# A helical minibinder on the strands of NapD

The surface of the chaperone NapD covered by this binder is built mostly from β-strands. Valine, isoleucine and phenylalanine side chains offer nonpolar patches, interspersed with serine, threonine, histidine and charged residues. The target came from Alphaproteobacteria, and the binder was a helical miniprotein of 93 residues.

Target sequence: MSECHISSLVVHSLPDRIPAIVEHLGRIQGAEVHGGQEAGKLIVTLETETEGQIVERLNAIQLLDGVLAATLVFHHFEPVQERE

Starting binder sequence: SALIRALRNAIKLLQVMIEIAKEEGKKVSGRSLRRLEKATRILKRSLAAVERGELTQEVTDNILYGMAILIDEKAILMREGLWDEVERRVRAQ

Here is the predicted structure of the unmutated complex.
């Protein structure tokens, strides 16, 4: 899979919902959780083929049960292949 | 690693935010500048730790703190109409 975009976000959640949220994030292609789970805050990276996929996945994460906030830090575009 | 790349990108972004904060002293407070500089130092230290394979809870907490500062200060730059210039400079790098 070619990666065009990388983003990081901070997910703030109810602490008791963290295991379910982490499990769900593990099923999202391009998503990785990088610790921070103890205080109900998660560092998450998203690697996607399009900017729209970042927005779609951010929105889906914000709607998860127990997620209080999901905030995008910044996405970075990394061109993989020229397109018409 | 995605985390290492994300941290490098966040540090580059913070450095551009600092440049603009210094140039726009009438719109961006000295407190904001000091917070941006603090976040940069914290994330640089955290990046070095992650590069050594040390993703401890302390390192994670520091990353969260630095990113929270970045998010807060991004909102300020957006309100002052400066974020488009931040993005332009970051992408030119």
């Amino acid at each position: 899979m070619s990666e065009c975009h990388i983003s990081s976000l901070v997910v703030h959640s109810l602490p008791d919902r963290i295991p379910a949220i982490v499990e769900h994030l593990g099923r999202i292609q391009g998503a990785e959780v990088h610790g921070g789970q103890e205080a109900g805050k998660l560092i998450v990276t998203l690697e996607t083929e399009t900017e729209g996929q970042i927005v779609e996945r951010l929105n889906a994460i914000q709607l998860l049960d127990g997620v209080l906030a999901a905030t995008l830090v910044f996405h970075h575009f990394e061109p993989v292949q020229e397109r018409e | 690693s995605a985390l290492i790349r994300a941290l490098r990108n966040a540090i580059k972004l913070l450095q551009v935010m600092i440049e603009i904060a210094k140039e726009e002293g009438k719109k961006v407070s000295g407190r904001s500048l000091r917070r941006l500089e603090k976040a940069t130092r914290i994330l640089k230290r955290s990046l070095a730790a992650v590069e050594r394979g040390e993703l401890t809870q302390e390192v994670t907490d520091n990353i969260l703190y630095g990113m929270a500062i970045l998010i807060d200060e991004k909102a300020i730059l957006m309100r002052e109409g400066l974020w488009d210039e931040v993005e332009r400079r970051v992408r030119a790098q």

All structures and effects on binding described here came from a structure prediction model, with no laboratory measurement behind them.

In the starting complex, binder helix 1 lay against target residues I6, H34, T45, F74 and H76, and its R5 formed salt bridges with target E47 and E78. Helix 3 covered target V10, G35, K41, I43, T71 and V73, while helix 4 reached target F74. Each step below applied one or more swaps to the working design, meaning the best binder up to that point, and was judged against it. Swaps always refer to binder residues.

## Helix 4 and the middle of helix 3

The first step, R91Y, left predicted binding about the same. On binder helix 4, the arginine had only grazed target H75 and F77. The tyrosine rested against target F74 and F77 and formed a hydrogen bond to the backbone of H75, while binder A2 lost its contact with target T45. The closer local fit brought no net benefit, and the starting sequence remained the working design.

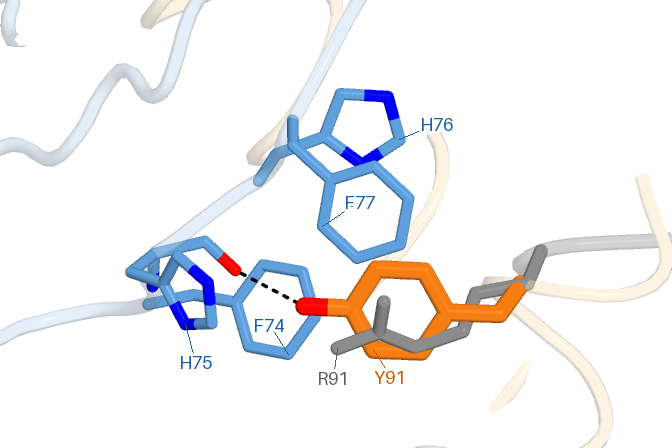
R91Y beside target F74, H75, H76 and F77, with the old side chain in gray, the new one in orange and the target's residues in blue. Here and below, any dashes link polar atoms that lie close in one sampled model; the text follows the consensus of the predictions, so the two can differ.

With L64T+M67G, the binder was predicted to bind more weakly. Both positions lay on helix 3, where L64 had covered target V10, K41 and I43, and M67 had covered target V10 and V73. The variant could not be placed reliably, so its contacts were unknown. Threonine is smaller and more polar than leucine, and glycine has no side chain, so the pair probably stripped nonpolar cover from around target V10. Neither swap was kept.

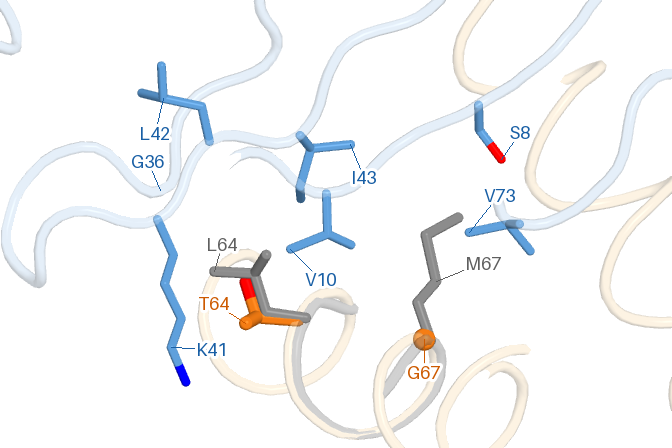
L64T+M67G laid onto the earlier design's pose, near target S8, V10, K41, I43 and V73.

## The tip of helix 1 and the length of helix 3

A2P+Q57K made no appreciable difference to predicted binding. Near the start of helix 1, proline preserved the alanine's contact with target T45 and also reached target E32. On helix 3, Q57 had only brushed target E38, and the lysine found no lasting partner, although binder T60 gained a contact with target I43. Proline is often tolerated in a helix's first turn, which may explain its mildness here. The working design stayed as it was.

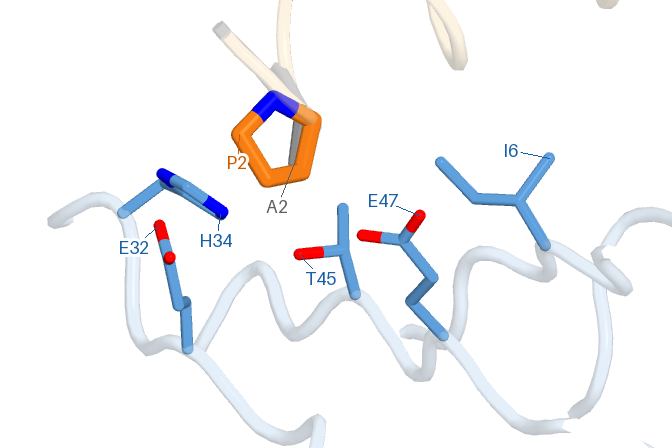
A2P with target I6, E32, H34, T45 and E47.

One position along, L3S was predicted to bind far more weakly. The leucine had leaned on the ring of target H34, and the serine variant had no dependable placement. A small polar side chain may have been unable to replace that packing in this version of the binder. Leucine was retained.

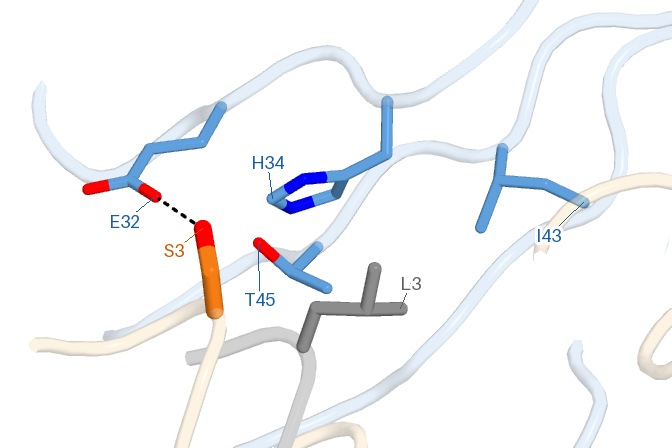
L3S with target E32, H34, I43 and T45.

The helix 3 pair L64E+K74I gave a binder expected to bind much more weakly, and it was set aside. Binder L64 had sat against target V10, K41 and I43, whereas K74 had made only glancing contact with target L72 and V73. No trustworthy arrangement emerged for the variant. Burying a glutamate against valine and isoleucine would plausibly be costly, even near a lysine, but this step could not separate that cost from the effect of K74I.

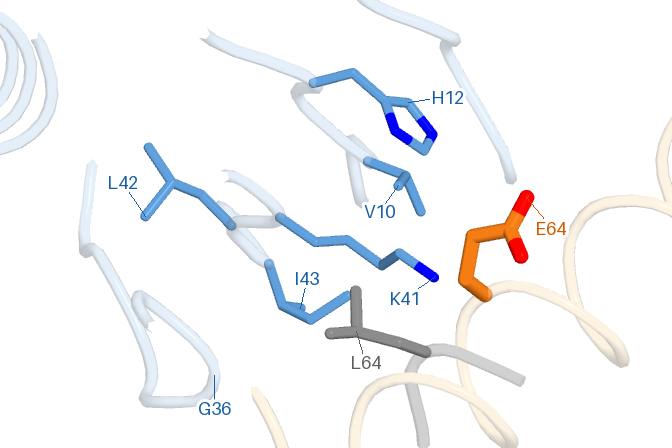
L64E among target V10, H12, G36, K41, L42 and I43.

L3P led to a prediction of far weaker binding and was not carried forward. Where the leucine had met target H34, no new contacts could be assigned, because the binder's position became uncertain. Proline folds its side chain back onto the backbone, so it probably lacked the reach to stand in for leucine.

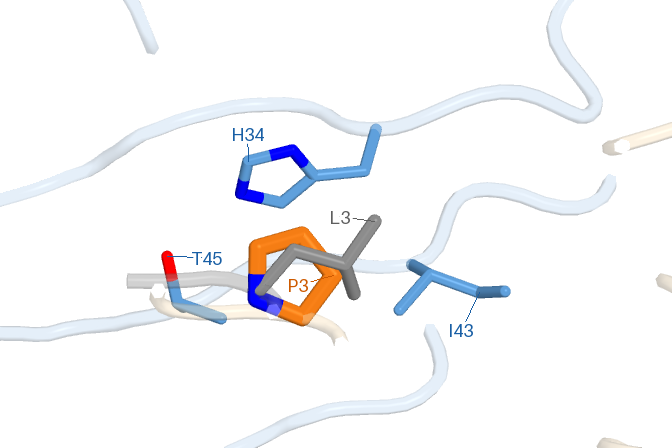
L3P near target H34, I43 and T45.

When L3V+L70Y was tried, the binder was again predicted to bind far more weakly. The original leucines had touched target H34 from helix 1 and target V73 from helix 3, and the variant settled into no reliable pose. The shorter valine might have fitted H34 poorly, or the tyrosine's bulk and hydroxyl might have been awkward near V73. The blame could not be divided, and both leucines stayed.

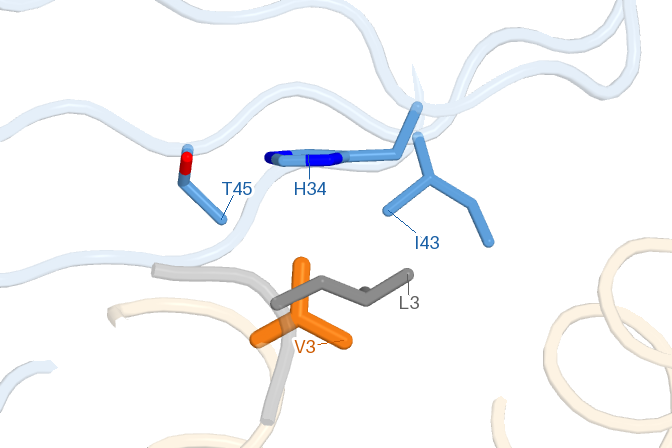
L3V near target H34, I43 and T45.

On its own, K74I was predicted to bind much more weakly and was rejected. The lysine's faint contacts with target L72 and V73 did not explain so large a loss, and the isoleucine variant could not be positioned with confidence. A long, flexible amine may have suited the exposed backbone of that strand better than a branched hydrocarbon. Since this swap sufficed for a large loss, the earlier L64E+K74I result said little about glutamate at position 64.

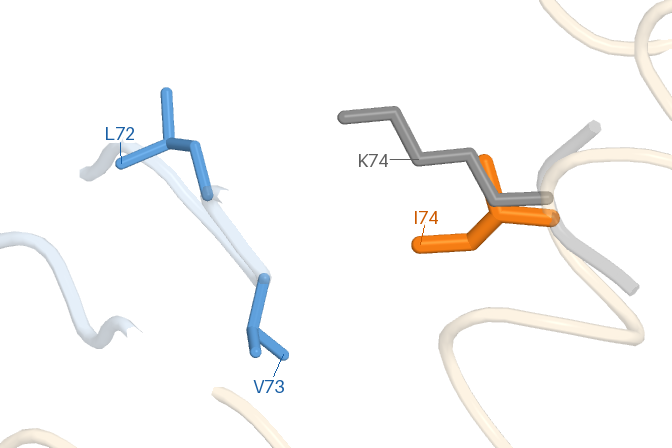
K74I beside target L72 and V73.

## The middle of helix 1

K12M+L13A was predicted to bind far more tightly, and it became the working design. Binder K12 had lacked a steady partner, whereas methionine lay against target H76. At position 13, alanine still touched target F74, as leucine had. Elsewhere, binder N9 gained a contact with target F74, and binder T60 and M67 both came against target I43. A flexible nonpolar chain on the histidine and less bulk against the phenylalanine may together have let both helices seat better, though neither swap was tested alone.

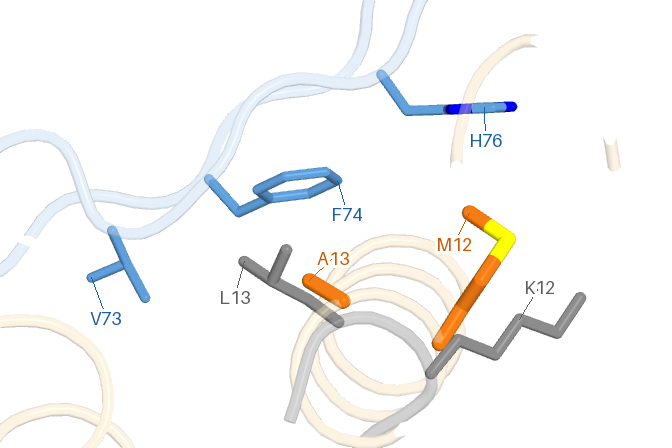
K12M+L13A with target V73, F74 and H76.

Predicted binding held about level after N9Y. The asparagine had already touched target F74 and H76. Tyrosine kept those contacts, extended to target I6 and E78, and formed a hydrogen bond with E78. The added contacts did not translate into an advantage, so the working design kept N9.

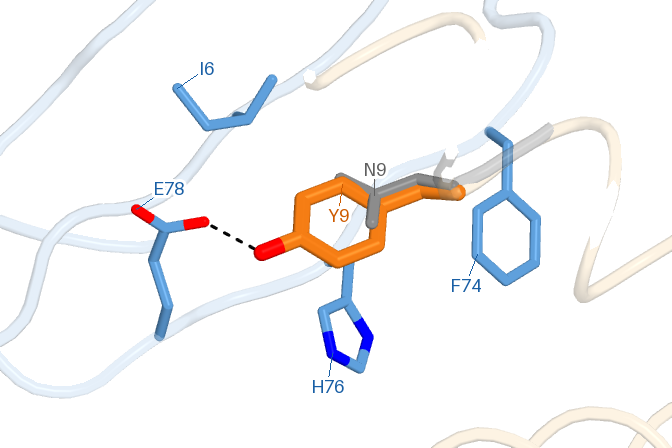
N9Y among target I6, F74, H76 and E78.

A10D yielded a binder predicted to bind more tightly. The alanine had made no consistent contact with the target, but aspartate formed a hydrogen bond with target S8. A serine hydroxyl is a good donor for a carboxylate, and the gain probably came from giving a partner to this polar group on a largely nonpolar stretch of the sheet. D10 joined M12 and A13 in the working design.

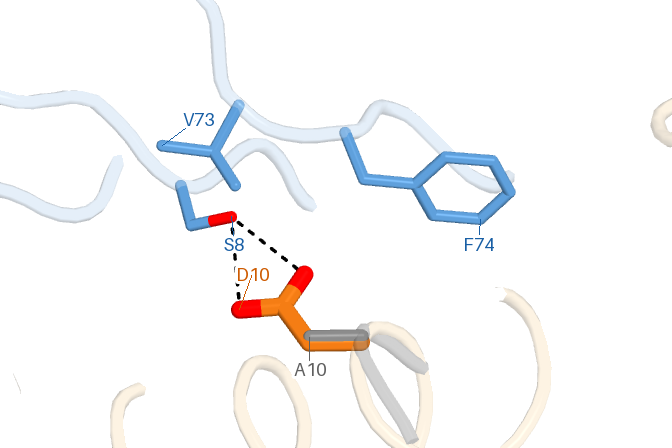
A10D with target S8, V73 and F74.

## The nonpolar patch under helices 3 and 4

The M67R variant was predicted to bind more weakly. From helix 3, methionine had spanned target V10, I43 and V73. Arginine kept V10 and V73, reached target S8 and formed a hydrogen bond to the backbone of target L9, but it gave up I43. A contact that binder R91 had by then made with target F77 also disappeared. The new hydrogen bond apparently did not repay the lost packing and the cost of a charge among nonpolar side chains, so methionine stayed.

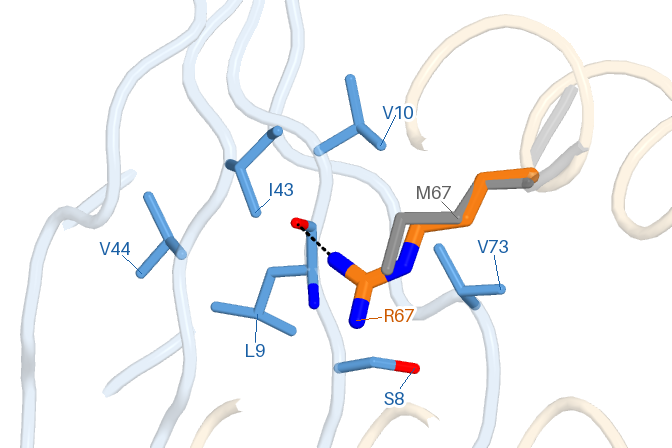
M67R among target S8, L9, V10, I43, V44 and V73.

Weaker binding was also predicted for L64P+V90Y, which was dropped. Proline at 64 still touched target K41 and I43 but lost the leucine's contact with V10. On helix 4, tyrosine kept the valine's contact with target F74 and added packing and a hydrogen bond to target H76. Binder R5 regained a contact with target I6 that had lapsed, while binder N9 and M67 parted from target F74 and I43, respectively. Proline within helix 3 was a plausible culprit, since it disrupts helical hydrogen bonding, but the tyrosine's effect was not isolated.

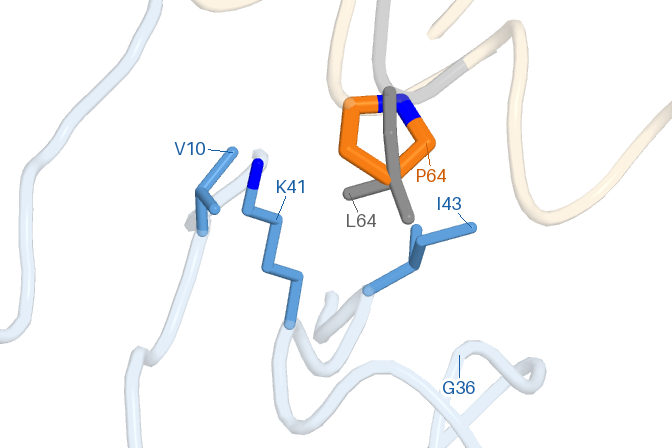
L64P with target V10, G36, K41 and I43.

With A68G+L70F, the binder was predicted to bind more tightly, and both helix 3 swaps entered the working design. Neither alanine nor glycine at 68 had a steady contact with the target. At 70, leucine had met target V73, whereas phenylalanine covered both V73 and F74. Binder I71 also reached target V10, and binder R5 again rested on target I6. The broader aromatic surface offered the most direct explanation, although glycine could have contributed by altering how the helix sat.

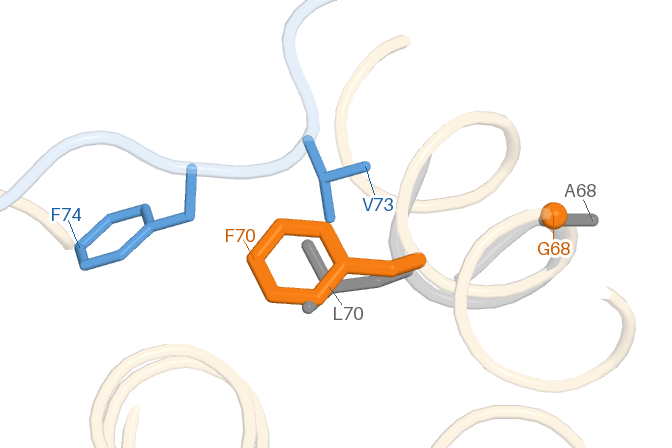
A68G+L70F with target V73 and F74.

## The polar patch at target H34 and the surroundings of F74

The L3T variant was predicted to bind about as tightly as the working design and was not adopted. Threonine kept the leucine's packing against target H34 and formed hydrogen bonds to E32 and H34, with its backbone also bonding to E32. Binder A2 gained packing and a backbone hydrogen bond to target E32, and binder A6 met target T45. These interactions may have offset the smaller nonpolar surface. Serine, proline and valine had been tried in the starting binder, however, so the tolerance could also have reflected a sturdier interface elsewhere.

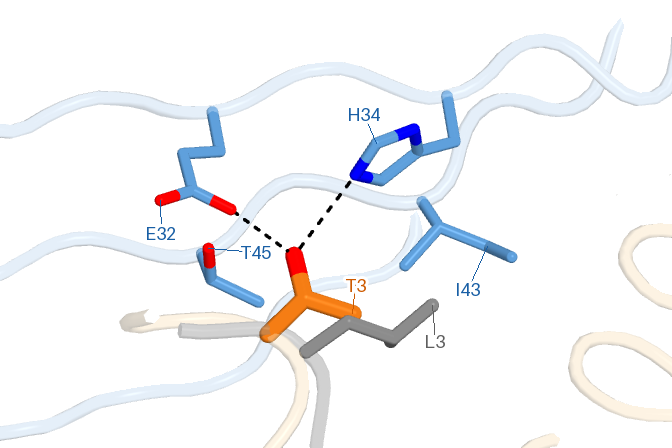
L3T with target E32, H34, I43 and T45.

A13E+F70V was predicted to bind more weakly, leaving the working design unchanged. Glutamate kept the alanine's contact with target F74 and added packing and a hydrogen bond to target H76. Valine still touched target V73 and F74, as phenylalanine had, while binder A6 and D10 gained contacts with target I6 and V73, respectively. The contacts alone did not account for the loss. Valine may have covered the same partners less fully, or glutamate may have brought unwelcome charge and bulk beside F74.

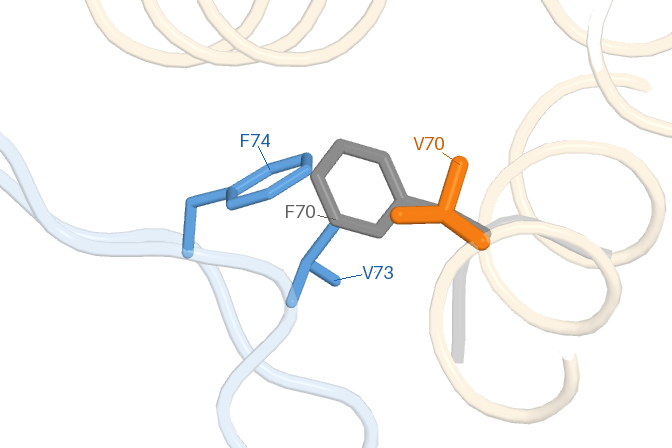
F70V beside target V73 and F74.

## The interface as a whole

The best design carried A10D+K12M+L13A+A68G+L70F. It was predicted to bind far more tightly than the starting binder, and its interface was modelled with confidence.

Final binder sequence: SALIRALRNDIMALQVMIEIAKEEGKKVSGRSLRRLEKATRILKRSLAAVERGELTQEVTDNILYGMGIFIDEKAILMREGLWDEVERRVRAQ

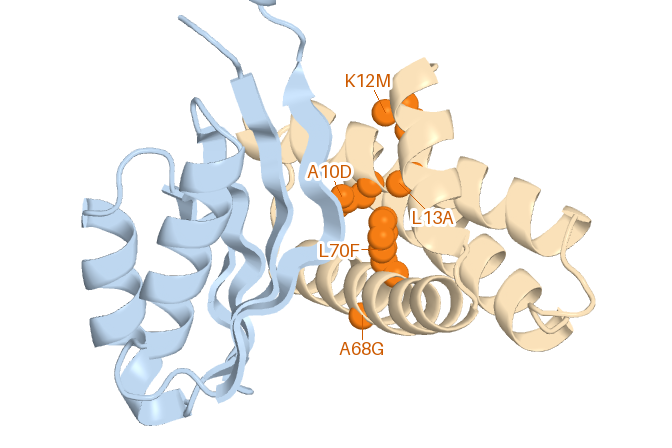
The whole final complex, with the target in pale blue, the binder in pale orange and the side chains that differ from the start as orange spheres.

The predictions favored a nonpolar face on binder helix 3, with L64, M67, F70 and I71 spread over target V10, I43, V73 and F74. They also favored lysine over isoleucine at binder position 74, where it formed a hydrogen bond to the backbone of target V73 in the final complex. On helix 1, the preferred combination was a short hydrogen-bond acceptor at 10 facing target S8, with methionine at 12 and alanine at 13 against target H76 and F74. Binder position 3 was best served by a side chain that held target H34, either leucine or, in the improved binder, threonine. Binder R5 kept its salt bridges to target E47 and E78 but was never varied.

The predictions disfavored arginine at binder position 67, serine or proline at 3 in the starting binder, and the combinations that shortened the nonpolar side chains of helix 3 or put proline within it. Tyrosine at 9 or 91 added contacts without a predicted gain. Overall, the modelled target preferred well-fitted nonpolar cover across its strands, with polar groups placed where a partner awaited them and no packing had to be sacrificed.